# Substitutions in a minibinder against a Sharpea NifX-family protein

The target is a predicted Fe-Mo cluster-binding protein of the NifX family from Sharpea, or possibly one domain of it.

Target sequence: MKIAVPFENENVYSDFGSAKQFKVYNIEDQSIKSTQILDTKGIKFGALAVLLNEHDVKLVLLDEVSKGSASALKTNGIQYEEHVTGNCDSCVKEYLSREE

Starting binder: NNLEKILEAVEGENEEELVKAIKPMSPSERVAILERIYKKYTEPLYSKLSEEEIDRAMDKLNKLLARVAKAKTLKEIKEIVEEVKEIIKELQ

The predicted pose of the binder on its target:
Amino acid sequence: MKIAVPFENENVYSDFGSAKQFKVYNIEDQSIKSTQILDTKGIKFGALAVLLNEHDVKLVLLDEVSKGSASALKTNGIQYEEHVTGNCDSCVKEYLSREE
Amino acid sequence: NNLEKILEAVEGENEEELVKAIKPMSPSERVAILERIYKKYTEPLYSKLSEEEIDRAMDKLNKLLARVAKAKTLKEIKEIVEEVKEIIKELQ
């Protein structure tokens, strides 16, 4: 499965809808197999949910998200966890440790 | 630049140009354009609308945006654009 995080300078970027990059984690067997940086190229708000869906993202760990963007994530079959802050890699590793 | 030309097409009598311009774009680019058009015309109205009305309209919009992302024909895209315009009119 793939997990994405709004990304800025190794940390979770605070606002999902205006993030300029996402770090996308490819997860296999409860471990990070690979990562990539996805440039949003000026796409914002709910259209980000469509972009993430094009990249097969199923979960977003994020800090803040508007109601409209959250609705767009749900419409595109993407789950999300709110109020995630700090280093992106650490946040994903913590998430994976909770799901054992 | 392409966004400005597309926005002008929606405001004028150039809906067919909008539909033709967005069809070859990626799914996320199509959605971004229509979402921006929607926000331009609806955000000034938010002070007059209830939270429930805003949320209901946004839910309708998101379903249409998911459809335009998957649309294969100019006819499908045109129908979706017309439905977006109807949502905007209902809020005005």
């Amino acid at each position: 499965m793939k997990i994405a995080v709004p990304f800025e300078n190794e940390n979770v970027y605070s606002d999902f809808g205006s993030a300029k990059q996402f770090k996308v984690y490819n997860i296999e067997d409860q471990s990070i197999k690979s990562t990539q940086i996805l440039d949003t190229k000026g796409i914002k708000f709910g259209a980000l949910a469509v972009l993430l869906n094009e990249h097969d993202v199923k979960l977003v760990l994020l800090d803040e998200v508007s109601k409209g963007s959250a609705s767009a994530l749900k419409t595109n079959g993407i789950q999300y966890e709110e109020h995630v802050t700090g280093n992106c890699d650490s946040c994903v590793k913590e998430y994976l440790s909770r799901e054992e | 630049n392409n966004l400005e030309k597309i926005l002008e097409a929606v405001e004028g009598e150039n809906e067919e140009e909008l539909v033709k311009a967005i069809k070859p774009m990626s799914p996320s680019e199509r959605v971004a354009i229509l979402e921006r058009i929607y926000k331009k015309y609806t955000e000034p109205l938010y002070s007059k609308l209830s939270e429930e009305e805003i949320d209901r309209a946004m839910d309708k919009l998101n379903k249409l945006l998911a459809r335009v992302a998957k649309a294969k024909t100019l006819k499908e895209i045109k129908e979706i654009v017309e439905e977006v315009k109807e949502i905007i009119k209902e809020l005005q």

All structures and binding outcomes here are computed predictions, not measurements.

## Val31 to Gln and Glu35 to Leu

Introducing Val31 to Gln and Glu35 to Leu is predicted to lower binding. In the starting binder's third helix, Val31 rests against the target's Ala47 and Val50, while Glu35 lies on Phe45 and Gly46 and hydrogen-bonds to the backbone of Gly46 and Ala47. The mutant has no reliable placement. Leucine cannot make those bonds, and glutamine brings polarity to a greasy patch, so either could be responsible.

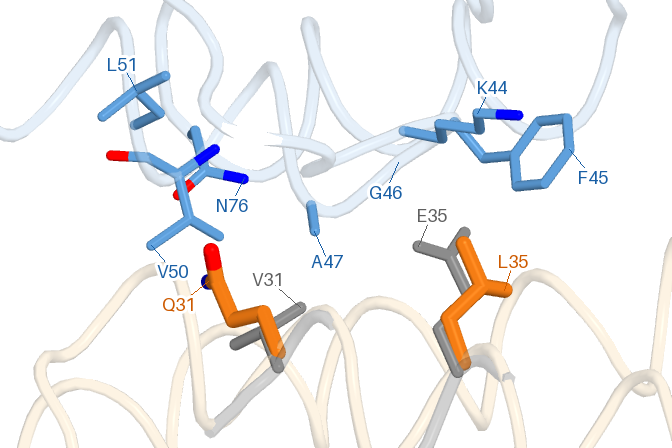
Gln31 and Leu35, overlaid on the earlier pose near target Phe45, Gly46, Ala47 and Val50, with old side chains gray, new ones orange and target residues blue. Each close-up shows one of several predicted models, with close polar atoms joined by dashes; only those that persist from model to model count as bonds in the text.

## Arg36 to Thr and Asn62 to Arg

Carrying Arg36 to Thr and Asn62 to Arg, the binder is expected to attach far less firmly. Arg36 has no lasting contact, but Asn62, in the fourth helix, hydrogen-bonds to the target's Gly68 backbone and Ser71 and touches Ala72. Arginine may be too long here, though the mutant's pose is uncertain and neither substitution is isolated.

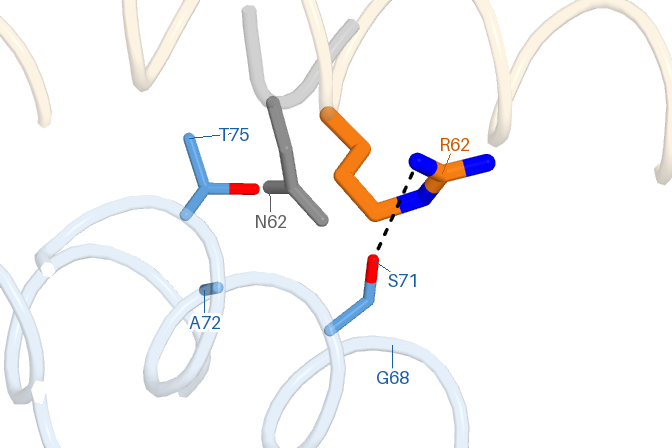
Asn62 to Arg beside target Gly68, Ser71 and Ala72.

## Asn2 to Phe

Asn2 to Phe seems to hurt predicted binding badly. Asn2 sits in the binder's first helix without any steady hold on the target, and the mutant finds no clear pose. The contacts do not explain the loss.

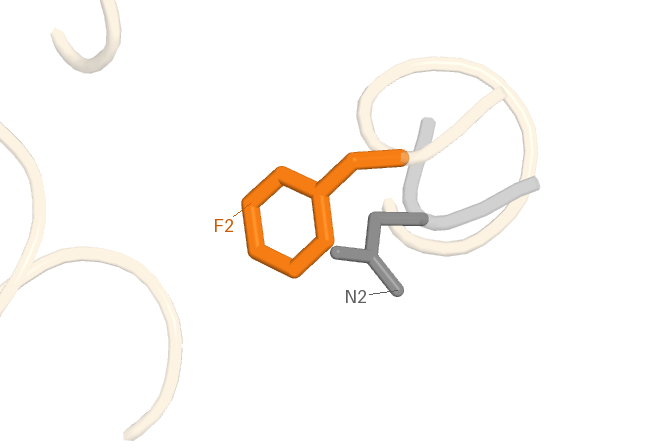
Asn2 to Phe, overlaid on the earlier pose, with no target residue close enough to draw.

## Thr42 to Ile

Introducing Thr42 to Ile lowers predicted binding. This third-helix binder residue also has no regular partner on the target, so the contacts offer no reason for the decline or for the mutant's uncertain placement.

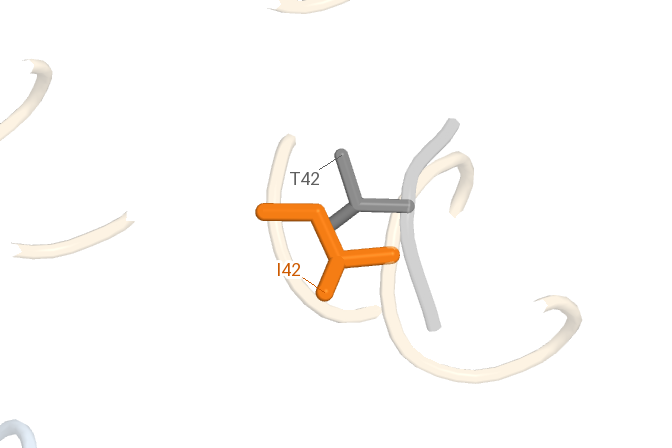
Thr42 to Ile, overlaid on the earlier pose, with no target residue within drawing range.

## Val31 to Ala and Leu45 to Val

With Val31 to Ala and Leu45 to Val, the binder is predicted to attach far more firmly. Ala31 keeps valine's contacts with the target's Ala47 and Val50, while binder position 45 stays off the interface. The binder's Leu65 now reaches target Gly46, and its Lys39 leaves target Phe45.

A smaller residue at 31 may let the helix settle better, although Val45 could also contribute. Both substitutions carry forward as the running best.

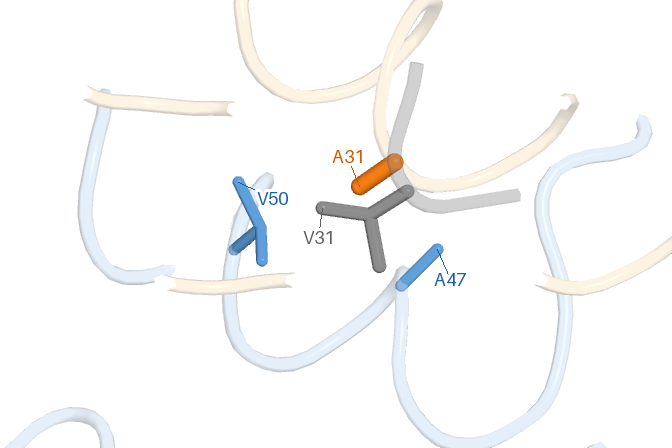
Val31 to Ala beside target Ala47 and Val50.

## Leu65 to Lys and Ala66 to Leu

The computed verdict on Leu65 to Lys with Ala66 to Leu is much weaker binding. In the running best, Leu65 covers the target's Gly46, and Ala66 just grazes Thr75 and Asn76. The mutant cannot be placed with confidence. A partly buried charge at 65 or crowding at 66 could be the cause.

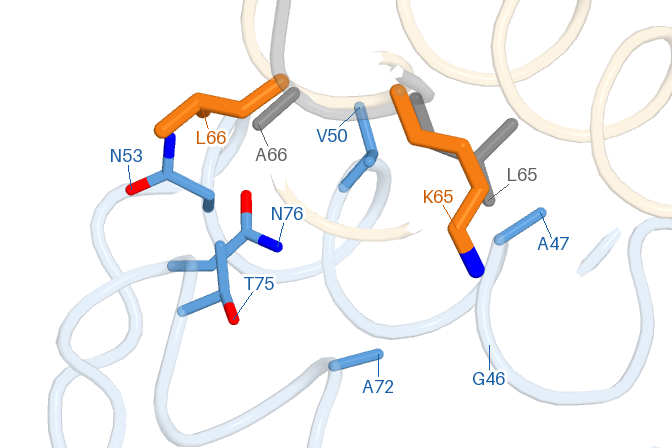
Leu65 to Lys and Ala66 to Leu near target Gly46, Thr75 and Asn76.

## Ala32 to Ile

Introducing Ala32 to Ile is predicted to lower binding sharply. Isoleucine keeps alanine's contact with the target's Ile43 and adds Ala47, but the binder's Glu35 stops packing against Phe45 and Gly46. The branched side chain probably props the helix away from that loop, costing more than the new contact offers.

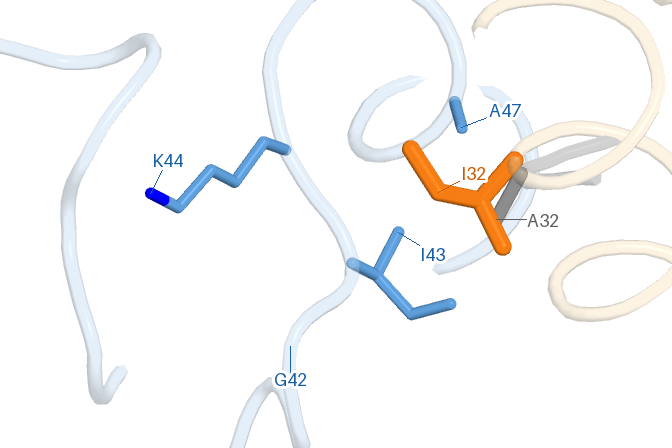
Ala32 to Ile beside target Ile43 and Ala47.

## Asn2 to Ile and Ala31 to Val

Carrying Asn2 to Ile and Ala31 to Val, the binder is modelled as holding far less firmly. Asn2 has no steady contact, Ala31 meets the target's Ala47 and Val50, and the mutant lacks a dependable pose. Restored bulk at 31 is a suspect, but a hydrophobic residue at position 2 has already done harm alone.

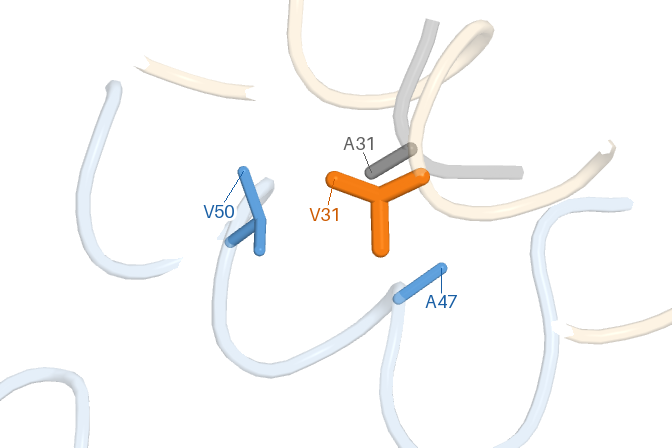
Ala31 to Val next to target Ala47 and Val50.

## Glu51 to Gln

Glu51 to Gln seems to matter little for predicted binding. The binder's Glu51 only brushes target Lys67 in the running best, and neutral glutamine lets that contact lapse. The charge apparently contributes little here. With nothing gained, Glu51 stays.

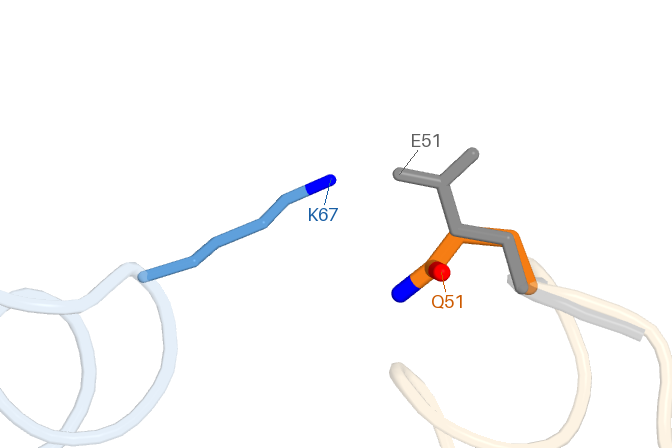
Glu51 to Gln near target Lys67.

## Ala31 to Val and Tyr41 to Lys

Introducing Ala31 to Val and Tyr41 to Lys greatly lowers predicted binding. Val31 still meets the target's Ala47 and Val50, and binder position 41 has no steady contact either way. The binder's Lys39 and Met58 pick up target Phe45 and Gly68, while Ala32 and Leu65 lose Ile43 and Gly46. This fits valine shifting how the helices sit, though Lys41 may share the blame.

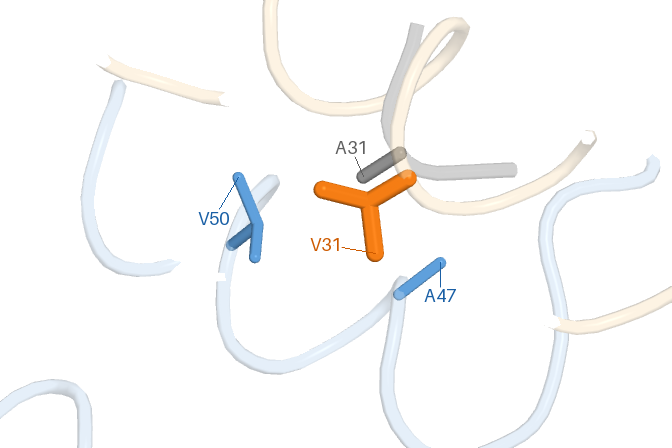
Ala31 to Val against target Ala47 and Val50.

## Asp59 to Asn and Leu65 to Phe

With Asp59 to Asn and Leu65 to Phe, the binder is expected to attach much less firmly. Asp59 hydrogen-bonds to the target's Ser71 and Leu65 lies on Gly46, but the mutant has no trustworthy pose. Neutral asparagine may accept that bond less well, or the aromatic ring may not fit.

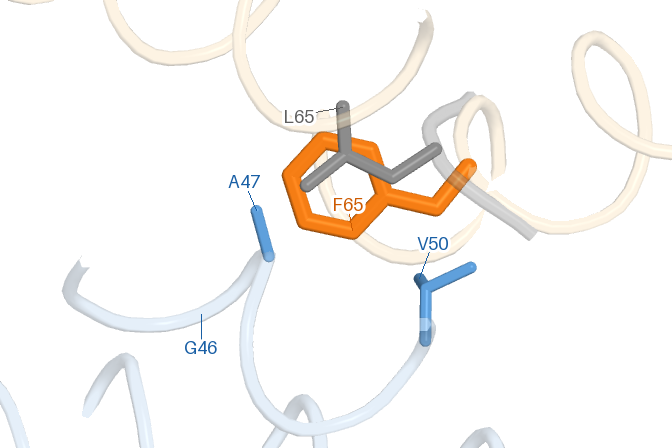
Leu65 to Phe near target Gly46, Ala47 and Val50.

## Asn62 to Asp

Asn62 to Asp appears to hurt binding in the prediction. Aspartate keeps the hydrogen bond to the target's Ser71 and packs against Ser71 and Ala72, but the bond to the Gly68 backbone disappears. Asparagine's amide can donate a hydrogen bond and a carboxylate cannot, which likely explains the difference.

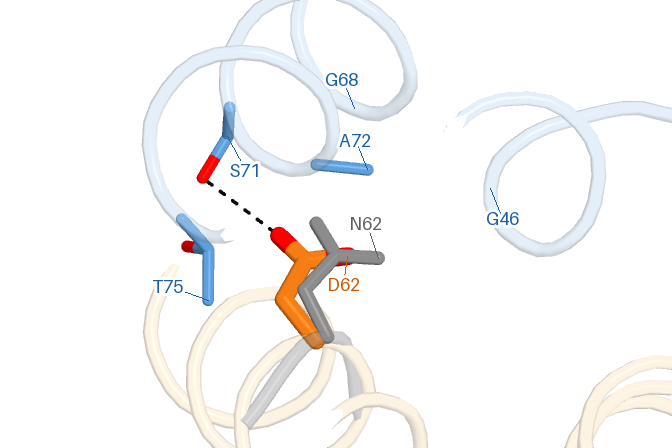
Asn62 to Asp beside target Gly68, Ser71 and Ala72.

## Ser28 to Pro and Glu35 to Ala

Introducing Ser28 to Pro and Glu35 to Ala is predicted to cut binding steeply. Ser28 sits against the target's Val50 and Leu51 and hydrogen-bonds to Glu54 through both backbone and side chain. Proline, which has no donor, only skims Glu54. Ala35 gives up glutamate's backbone bonds and just reaches target Ala47.

The binder's Ala32 and Leu65 also lose their packing, and Asn62 its bond to target Ser71. Either substitution could have loosened the interface.

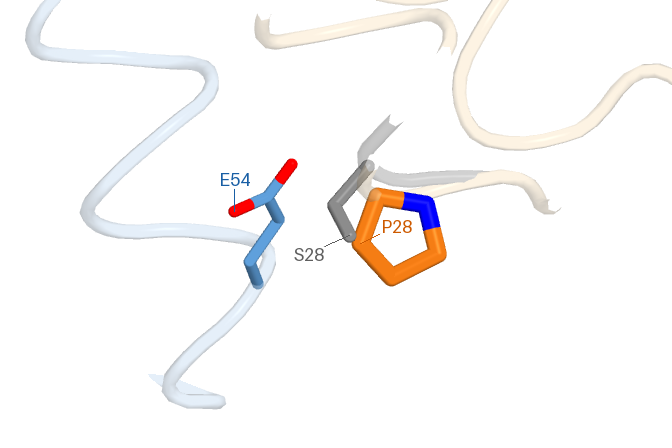
Ser28 to Pro near target Glu54, with the old binder overlaid on the new pose.

## Pro27 to His

Carrying Pro27 to His, the binder is predicted to attach far less firmly. Histidine retains proline's contact with the target's Glu54 and even adds a backbone hydrogen bond to it, so the contacts do not account for the drop. Proline's rigidity may help shape the start of the third helix.

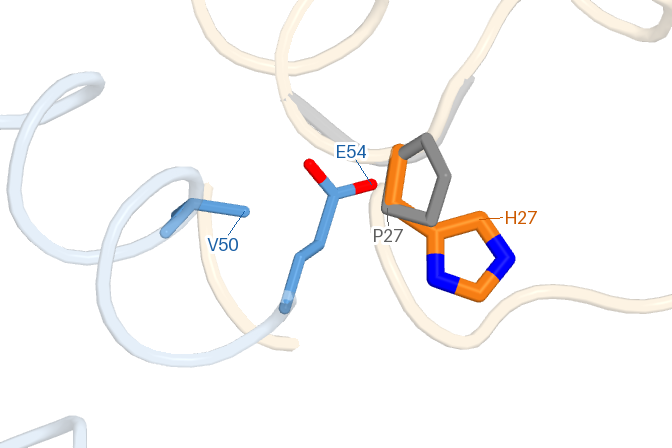
Pro27 to His near target Val50 and Glu54.

## Pro27 to Leu and Leu65 to Ile

Pro27 to Leu with Leu65 to Ile looks very damaging to predicted binding. The original residues touch the target's Glu54 and Gly46, respectively, and the mutant has no settled pose. Losing proline may again be costly, but isoleucine's different branching cannot be ruled out.

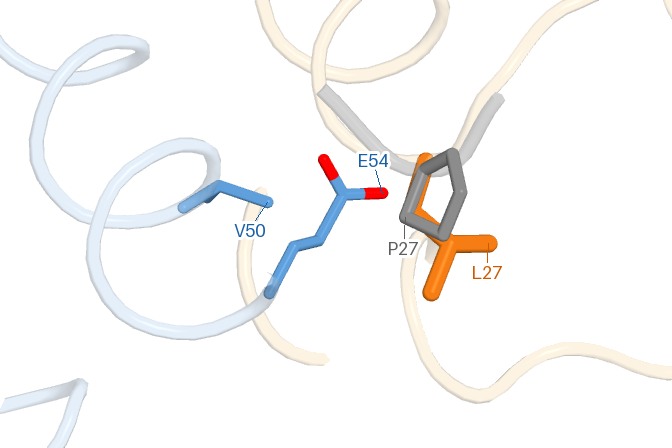
Pro27 to Leu near target Val50 and Glu54.

## Asn62 to Phe

Introducing Asn62 to Phe lowers predicted binding by a wide margin. The ring lies across the target's Gly68, Ser71 and Ala72 without asparagine's hydrogen bonds, and the binder's Leu65 comes off Gly46. Hydrophobic bulk seems a poor trade for a compact amide here.

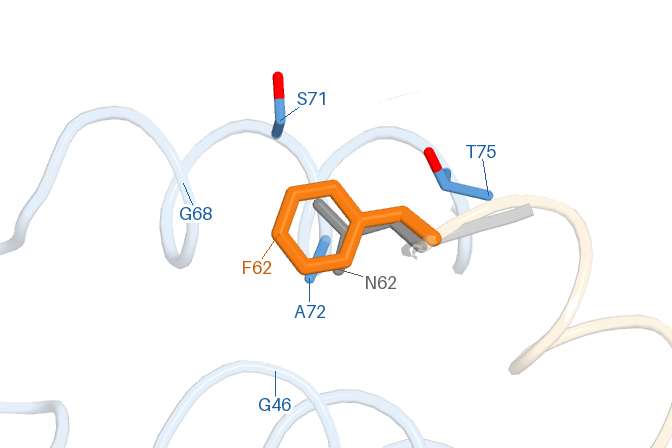
Asn62 to Phe beside target Gly68, Ser71 and Ala72.

## Ser28 to Ala

With Ser28 to Ala, the binder is expected to attach more firmly. Alanine keeps the packing against the target's Val50 and Leu51, although the hydrogen bonds to Glu54 are gone. The binder's Lys39 and Met58 regain target Phe45 and Gly68, while Leu65 leaves Gly46. A small, helix-friendly, nonpolar residue probably suits this greasy patch better than a hydroxyl. Ala28 joins the running best.

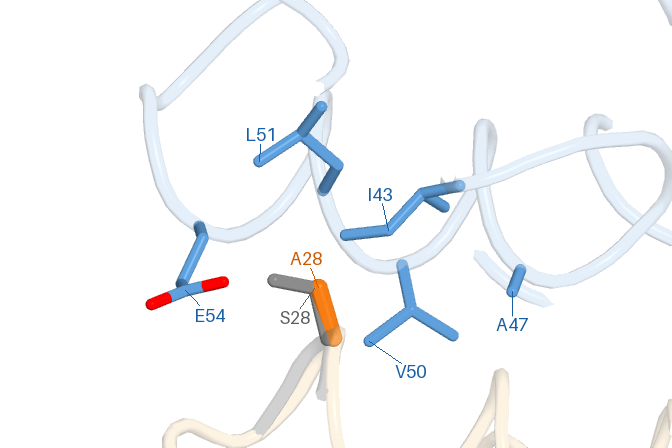
Ser28 to Ala beside target Val50, Leu51 and Glu54.

## What this target wants

The best design combines Ser28 to Ala, Val31 to Ala and Leu45 to Val. It has a confidently modelled interface and is predicted to bind far better than the starting binder.

Final binder: NNLEKILEAVEGENEEELVKAIKPMSPAERAAILERIYKKYTEPVYSKLSEEEIDRAMDKLNKLLARVAKAKTLKEIKEIVEEVKEIIKELQ

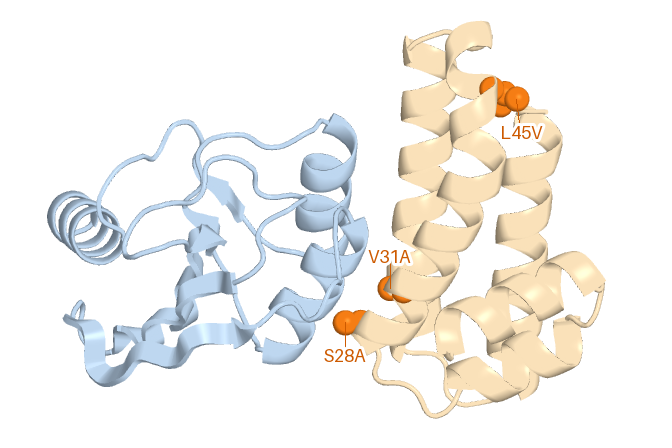
The final complex, with the target pale blue, the binder pale orange and the changed side chains as orange spheres.

The predictions favor small nonpolar side chains at binder positions 28, 31 and 32, facing the target's Ile43, Ala47, Val50 and Leu51, although Ala31 is never tested alone. They also favor Pro27 beside target Glu54, and a compact amide at 62 that can bond to both Gly68 and Ser71.

On less direct evidence, the binder should keep Glu35 to bond with the target backbone at Gly46 and Ala47, Asp59 to bond with Ser71, and leucine at 65. Its Lys39 and Met58 supply packing against target Phe45 and Gly68. Its Glu51 and Asp55 form salt bridges with target Lys67, though the charge at 51 looked dispensable when tested.

The predictions argue against bulk at binder positions 32 and 62, a carboxylate at 62, and the hydrophobic replacements tried away from the interface at 2 and 42. Close fit appears to matter more to this target than added contacts.